Substitutions in a minibinder against the mRNA interferase YafQ

The target was the bacterial mRNA interferase YafQ.

Target sequence: MPRSLDETSQFKRDKKRVKRSGRHDWAKMLDVVQALMNDRLLPAKHRDHELAGEYAGVRECHVEPDWLLIYEKSGSLASGTLTLIRTGSHSDLF

Starting binder: MPSLAERLLEAVERFLAIAAQALAEEDDEPYVREAKRVAQEIFRLADQYLREPESMPPEEAAEAERLLDIFYPAIYYLRYEHALKRRRRARRRQ

Computed backbone of the complex, before any changes:
């Protein structure tokens, strides 16, 4: 069973901004999210990594080289949650 | 005509020089802004590489991967240090 999916309010605002830009194929985001919901290892090109410091446990990956997804997993696969926290370019999130 | 790996090398070297300046300065905003501008070229080259990785000679692909492995930790570190500097400045104003 995949994890349940949750989106923060900020992620929902980020999603609208990214979609309005028209620069990104959202199908790529859906593929990454589906892999994460099923605890599949992302290919190396997505550069999945843990954030440092006060954000320990929060992860970041690259849907594209300049398209980031910040997310967090809680619980185990069968009963856990994937929370989408932020998305956007390095400029958006830097 | 420079190869993709040669263009990436030039851009990564430029990024690292600017990032070093940003790290050395408490008021890092102008250097971070320039680093983000140079990073855009690196993202573009990374995207070109990821679209057709098998179309390039293996030695060039390996060099591109090596350069990206240098670049991404550097931009992660710059982003982290920049956030710390902004938090210090915000606390002083409060």
């Amino acid at each position: 069973m995949p994890r349940s999916l949750d989106e923060t309010s900020q992620f929902k605002r980020d999603k609208k901004r990214v979609k309005r830009s028209g620069r990104h194929d959202w199908a790529k985001m859906l593929d990454v999210v589906q892999a994460l919901m099923n605890d599949r290892l992302l290919p190396a090109k997505h550069r999945d990594h843990e954030l440092a410091g006060e954000y320990a446990g929060v992860r970041e990956c690259h849907v594209e080289p300049d398209w980031l997804l910040i997310y967090e997993k809680s619980g185990s696969l069968a009963s856990g949650t994937l929370t989408l926290i932020r998305t956007g370019s390095h400029s958006d999130l830097f | 005509m420079p190869s993709l790996a040669e263009r990436l090398l030039e851009a990564v070297e430029r990024f690292l020089a600017i990032a070093a300046q940003a790290l050395a300065e408490e008021d890092d905003e102008p250097y971070v802004r320039e680093a983000k501008r140079v990073a855009q070229e690196i993202f573009r080259l990374a995207d070109q590489y990821l679209r057709e990785p098998e179309s390039m000679p293996p030695e060039e692909a390996a060099e591109a991967e090596r350069l990206l492995d240098i670049f991404y930790p550097a931009i992660y570190y710059l982003r982290y240090e920049h956030a710390l500097k902004r938090r210090r400045r915000a606390r002083r104003r409060q």

All structures and binding outcomes here were predicted by computer, not measured.

1. The binder substitution D69R was predicted to impair binding severely. D69, on helix 3, had formed a salt bridge with target R47, and the variant could not be placed reliably on the target. Turning an attractive pair into two positive charges was the likely cause.

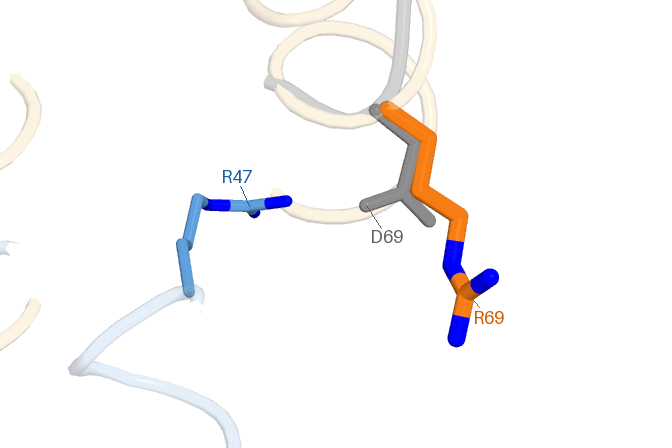
D69R near target R47, with the variant overlaid on the earlier pose (old side chain gray, new one orange, target residues blue). These views use one predicted model apiece and draw its polar contacts as dashes; the text follows the consensus of the predictions, so the two can differ.

2. Together, Y72I and R79N on helix 3 greatly impaired predicted binding. Binder Y72 had rested against target R47 and H62 and hydrogen-bonded to the P65 backbone, while binder R79 had paired with target E60 and lain against F94. No dependable pose emerged. The shorter replacements probably could not reproduce those interactions, though neither was tested alone.

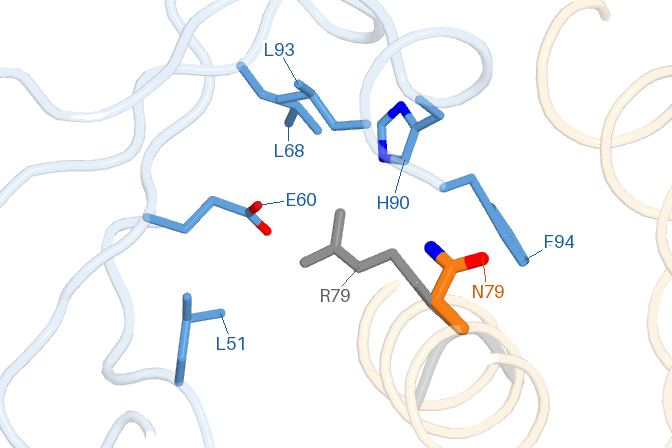
R79N overlaid on the earlier pose, with target residues including E60, H90 and F94.

3. With A46F, on helix 2, binding was predicted to be strongly impaired. The alanine had sat against target P65, and the variant had no convincing placement. This suggested room for a methyl group but not an aromatic ring.

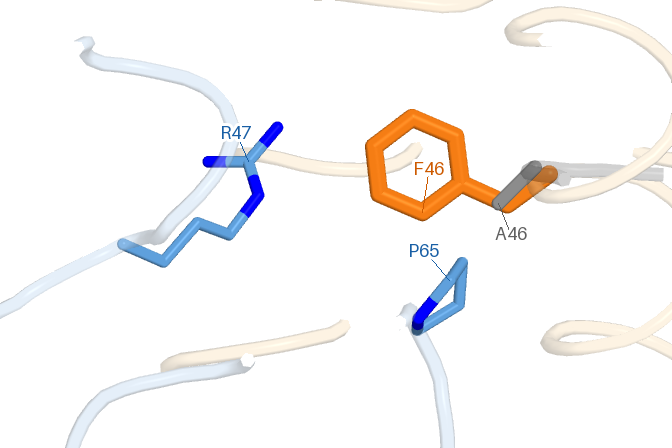
A46F with target R47 and P65.

4. Combining Y72Q and Y76N was predicted to impair binding, so the starting design remained the current lead. Binder Y76, a turn along helix 3 from Y72, had contacted target H49 and H62 and hydrogen-bonded to the latter. Two amides offered less packing surface than two rings, which may explain why the binding mode became uncertain.

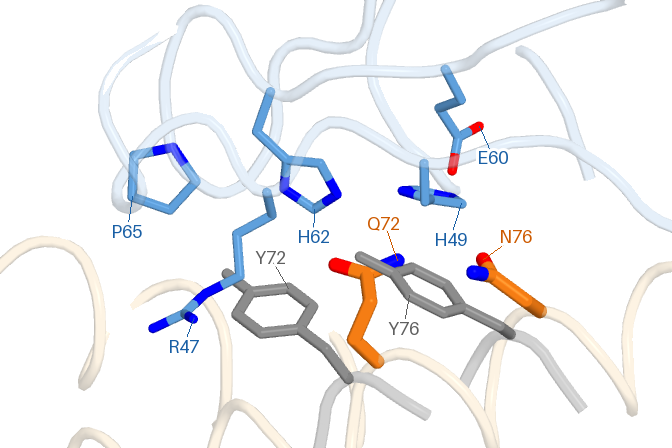
Y72Q and Y76N with target R47, H49, E60, H62 and P65.

5. Combining D47E and Y76T was predicted to improve binding greatly, and both substitutions entered the current lead. On helix 2, binder E47 kept the aspartate's contact with target P65 but came near the like-charged E64. Binder T76 gave up the tyrosine's histidine contacts and only grazed target E60. These contacts did not explain the gain, and neither substitution could be credited alone, but tyrosine at 76 was evidently dispensable.

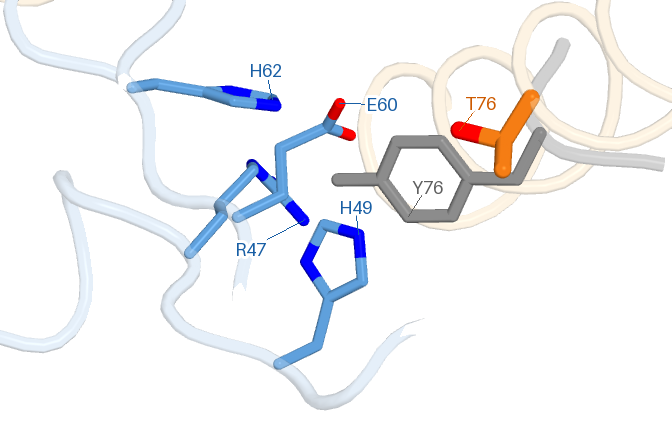
Y76T with target R47, H49, E60 and H62.

6. The helix 2 pair V32L and F43L sharply impaired predicted binding. Binder V32 had packed against target F94, which L32 hardly touched. Binder L43 still met target P65, D66 and H90, as the phenylalanine had, but binder Y72 lost its hydrogen bond to the P65 backbone. New contacts from binder T76 to target E60 and binder R87 to target Y55 apparently did not compensate.

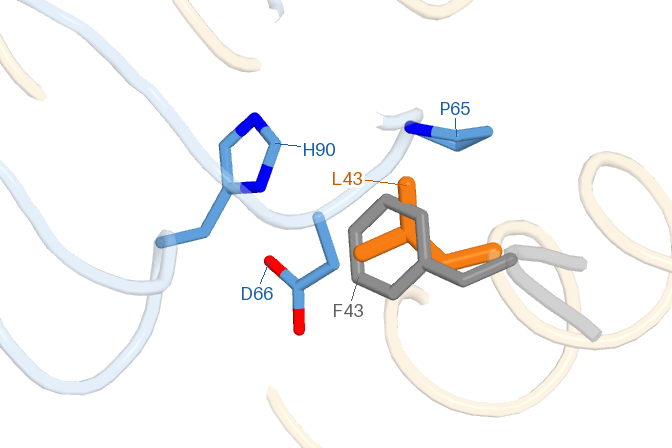
F43L with target P65, D66 and H90.

7. In this round, E47A was predicted to impair binding. Alanine removed the negative charge near target E64, but it also lost most of the contact with target P65. The longer side chain's packing seemed to be worth more than relief from repulsion.

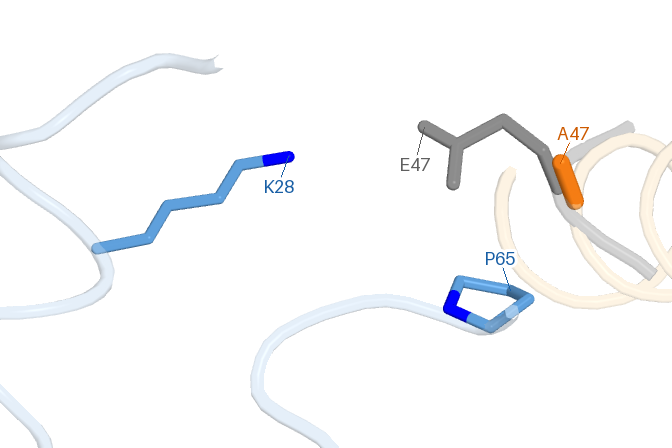
E47A with target K28 and P65.

8. A large impairment of binding was predicted for A46M with R79M. The first substitution put bulk where alanine had fitted against target P65, and the second removed the charge that had paired with target E60. Either could have been responsible, and the modelled complex was too uncertain to show new contacts.

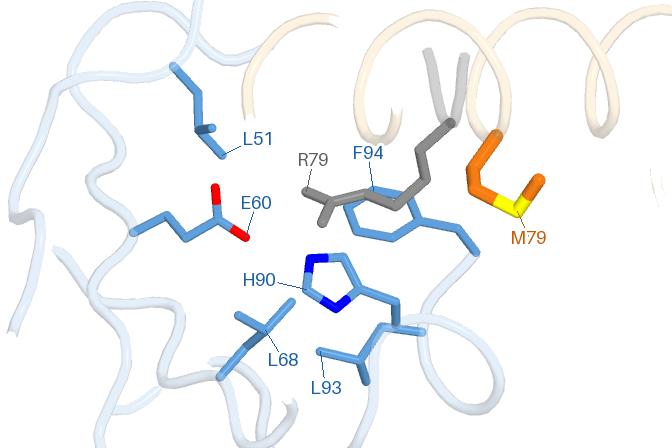
R79M with target residues including E60, L93 and F94.

9. Introducing F43K and Y72K was predicted to impair binding heavily. Both binder rings had packed on target P65, with F43 also meeting target D66 and H90, and Y72 target R47 and H62. The variant found no reliable pose. Flexible, charged lysines were probably poor replacements for flat rings, and K72 may also have repelled target R47.

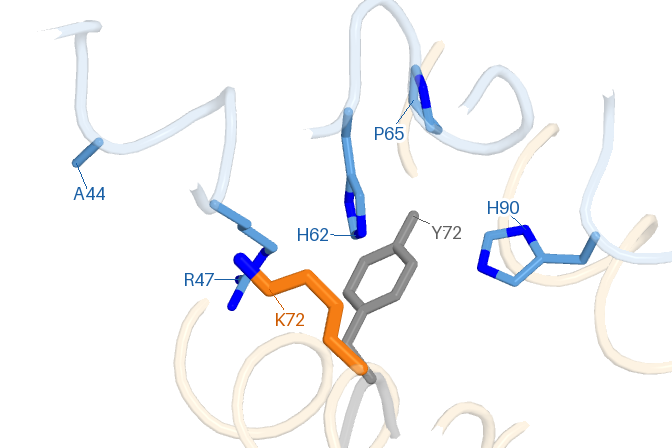
Y72K overlaid on the earlier pose, with target residues including R47, H62 and P65.

10. On helix 2, Q40D impaired predicted binding. The glutamine had only brushed target D66, whereas aspartate placed a like charge beside it. Binder K36 and A39 gained contacts with target H90, but binder Y72 again lost its hydrogen bond to the target backbone. Repulsion may have nudged the interface out of its earlier fit.

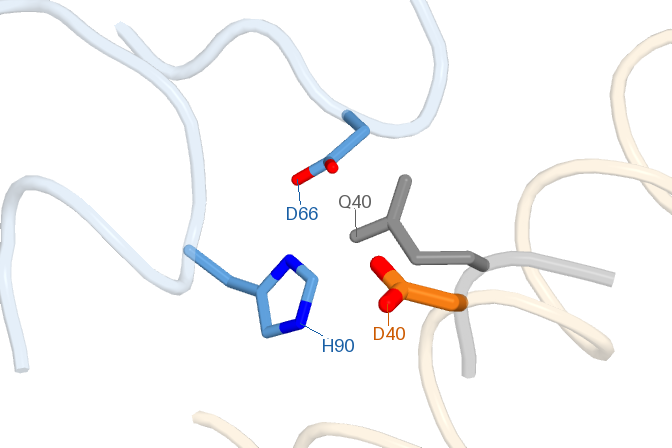
Q40D with target D66 and H90.

11. When Q40D was paired with L78Y, binding was predicted to be severely impaired. Binder D40 again sat near target D66. On helix 3, L78 had lain against target F94, but tyrosine made no lasting contact, and binder V32 and K36 also lost touch with F94. That lost packing plausibly outweighed new hydrogen bonds from binder K36 to target S91 and binder T76 to target E60.

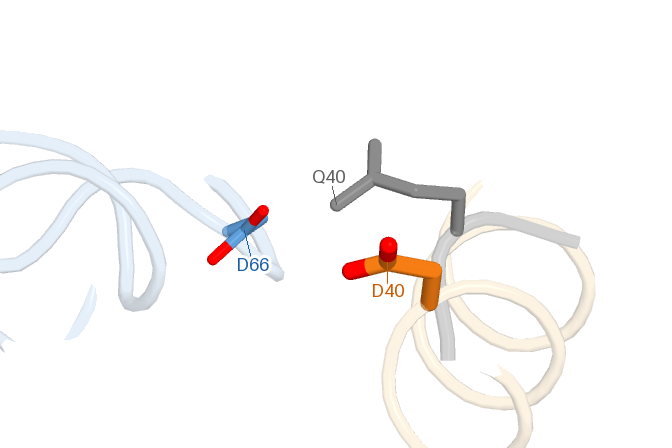
Q40D with target D66.

12. Predicted binding was greatly impaired by V32Y with H82L. Binder V32 and H82 had approached target F94 from helices 2 and 3, respectively, and the variant gave no trustworthy arrangement. Reshaping the pocket around that ring may have spoiled its fit, although the two effects could not be separated.

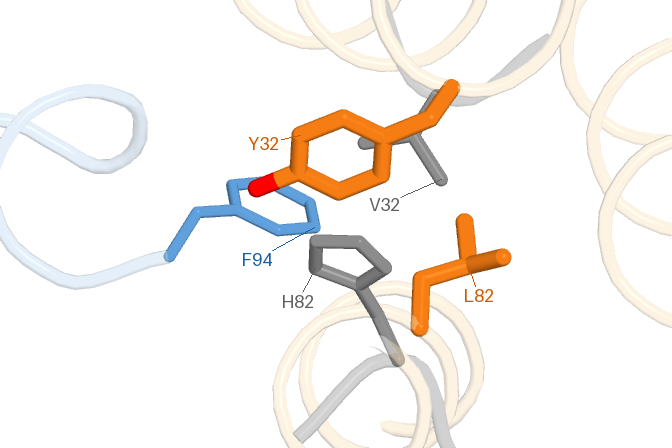
V32Y and H82L overlaid on the earlier pose, with target F94.

13. The substitution T76R was predicted to improve binding and joined the current lead. Where threonine had scarcely reached target E60, arginine lay against target H49 and hydrogen-bonded to it. Its length and hydrogen-bond donors probably suited that histidine. No salt bridge from R76 to target E60 appeared.

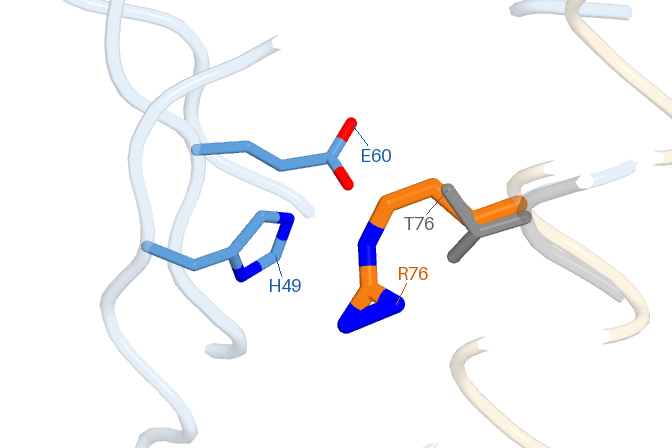
T76R with target H49 and E60.

14. On helix 2, K36R was predicted to impair binding drastically. The lysine had packed against target F94, and with arginine the binder's placement became uncertain. Since the charge was unchanged, shape was the likelier issue: the broad guanidinium group may not have fitted where the slimmer lysine did.

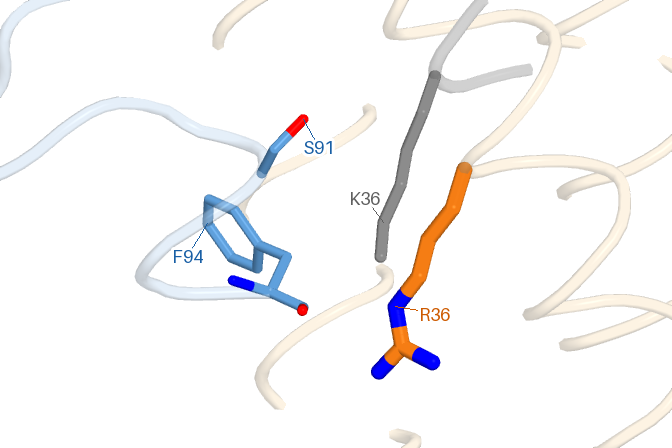
K36R with target S91 and F94.

15. Tested alone, F43L strongly impaired predicted binding. Leucine retained contact with target D66 and H90 but lost P65, and binder Y72's hydrogen bond to the P65 backbone disappeared, as in round 6. The phenyl ring therefore seemed both to cover this patch and to support the geometry Y72 needed.

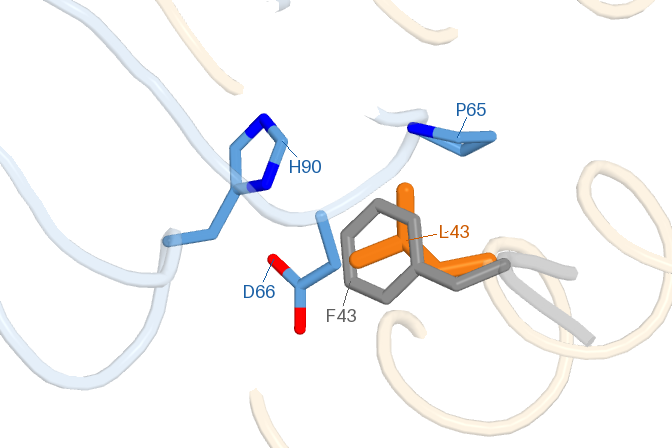
F43L with target P65, D66 and H90.

16. For I18V with P73K, the prediction was improved binding, and both were carried into the current lead. Neither position, on helices 1 and 3 respectively, made persistent target contact before or after, so contacts offered no explanation. Removing a proline may have steadied helix 3, but that substitution was not isolated.

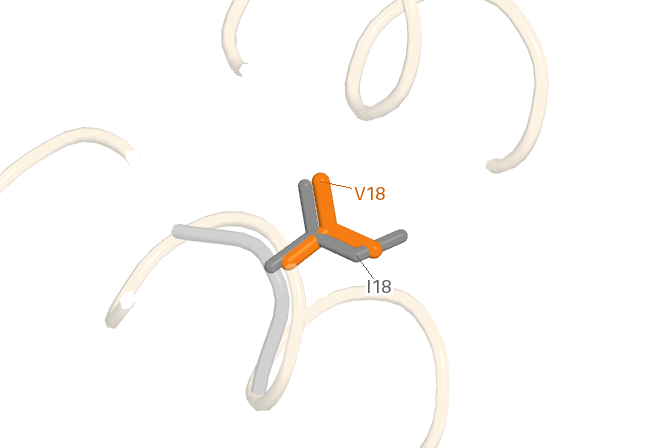
I18V, with no target residue near enough to draw.

17. The helix 3 substitutions R86W and R87F were predicted to impair binding severely and were not kept. Binder R86 had lightly touched target F94, and binder R87 had formed a salt bridge with target E54. Neither aromatic replacement held a steady contact, making the lost charge pair a plausible contributor.

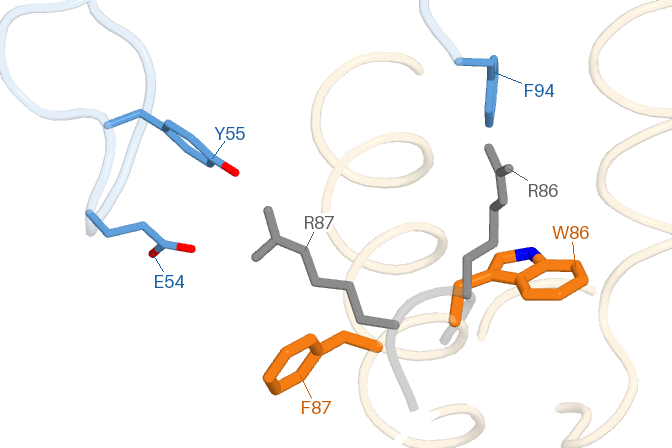
R86W and R87F with target E54, Y55 and F94.

The best design overall came from round 16. It carried I18V, D47E, P73K and Y76R (by way of threonine), and its predicted binding was greatly improved over the start.

Final binder: MPSLAERLLEAVERFLAVAAQALAEEDDEPYVREAKRVAQEIFRLAEQYLREPESMPPEEAAEAERLLDIFYKAIRYLRYEHALKRRRRARRRQ

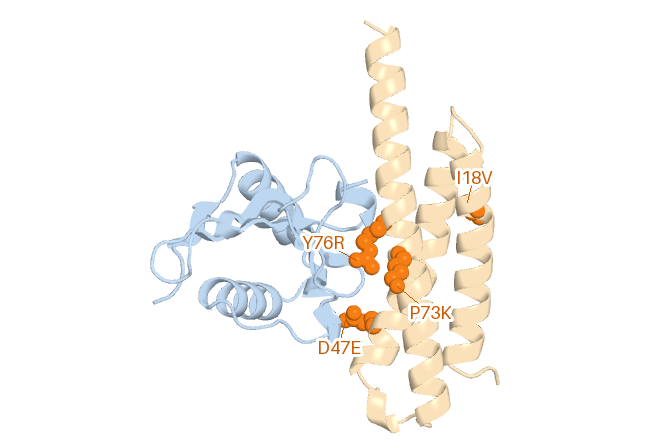
The final complex, with the target pale blue, the binder pale orange and side chains that differ from the start as orange spheres.

Against YafQ, the predictions favored close packing around two target residues, P65 and F94. Around P65, they favored a binder with aromatic F43, small A46, a side chain longer than alanine at 47, and Y72 hydrogen-bonding to the target backbone. Around F94, they favored keeping binder V32, K36, L78, R79 and H82, although only K36 was changed alone. Binder L50 and I75 completed these respective patches but were never varied.

The favored polar contacts joined binder D69 and the untested E65 to target R47, binder R79 to target E60, and binder R87 to target E54. At binder position 76, arginine reaching target H49 was preferred to threonine. The predictions argued against a positive charge at binder position 69, a negative charge at 40, bulk at 46, and even the conservative-looking substitutions F43L and K36R.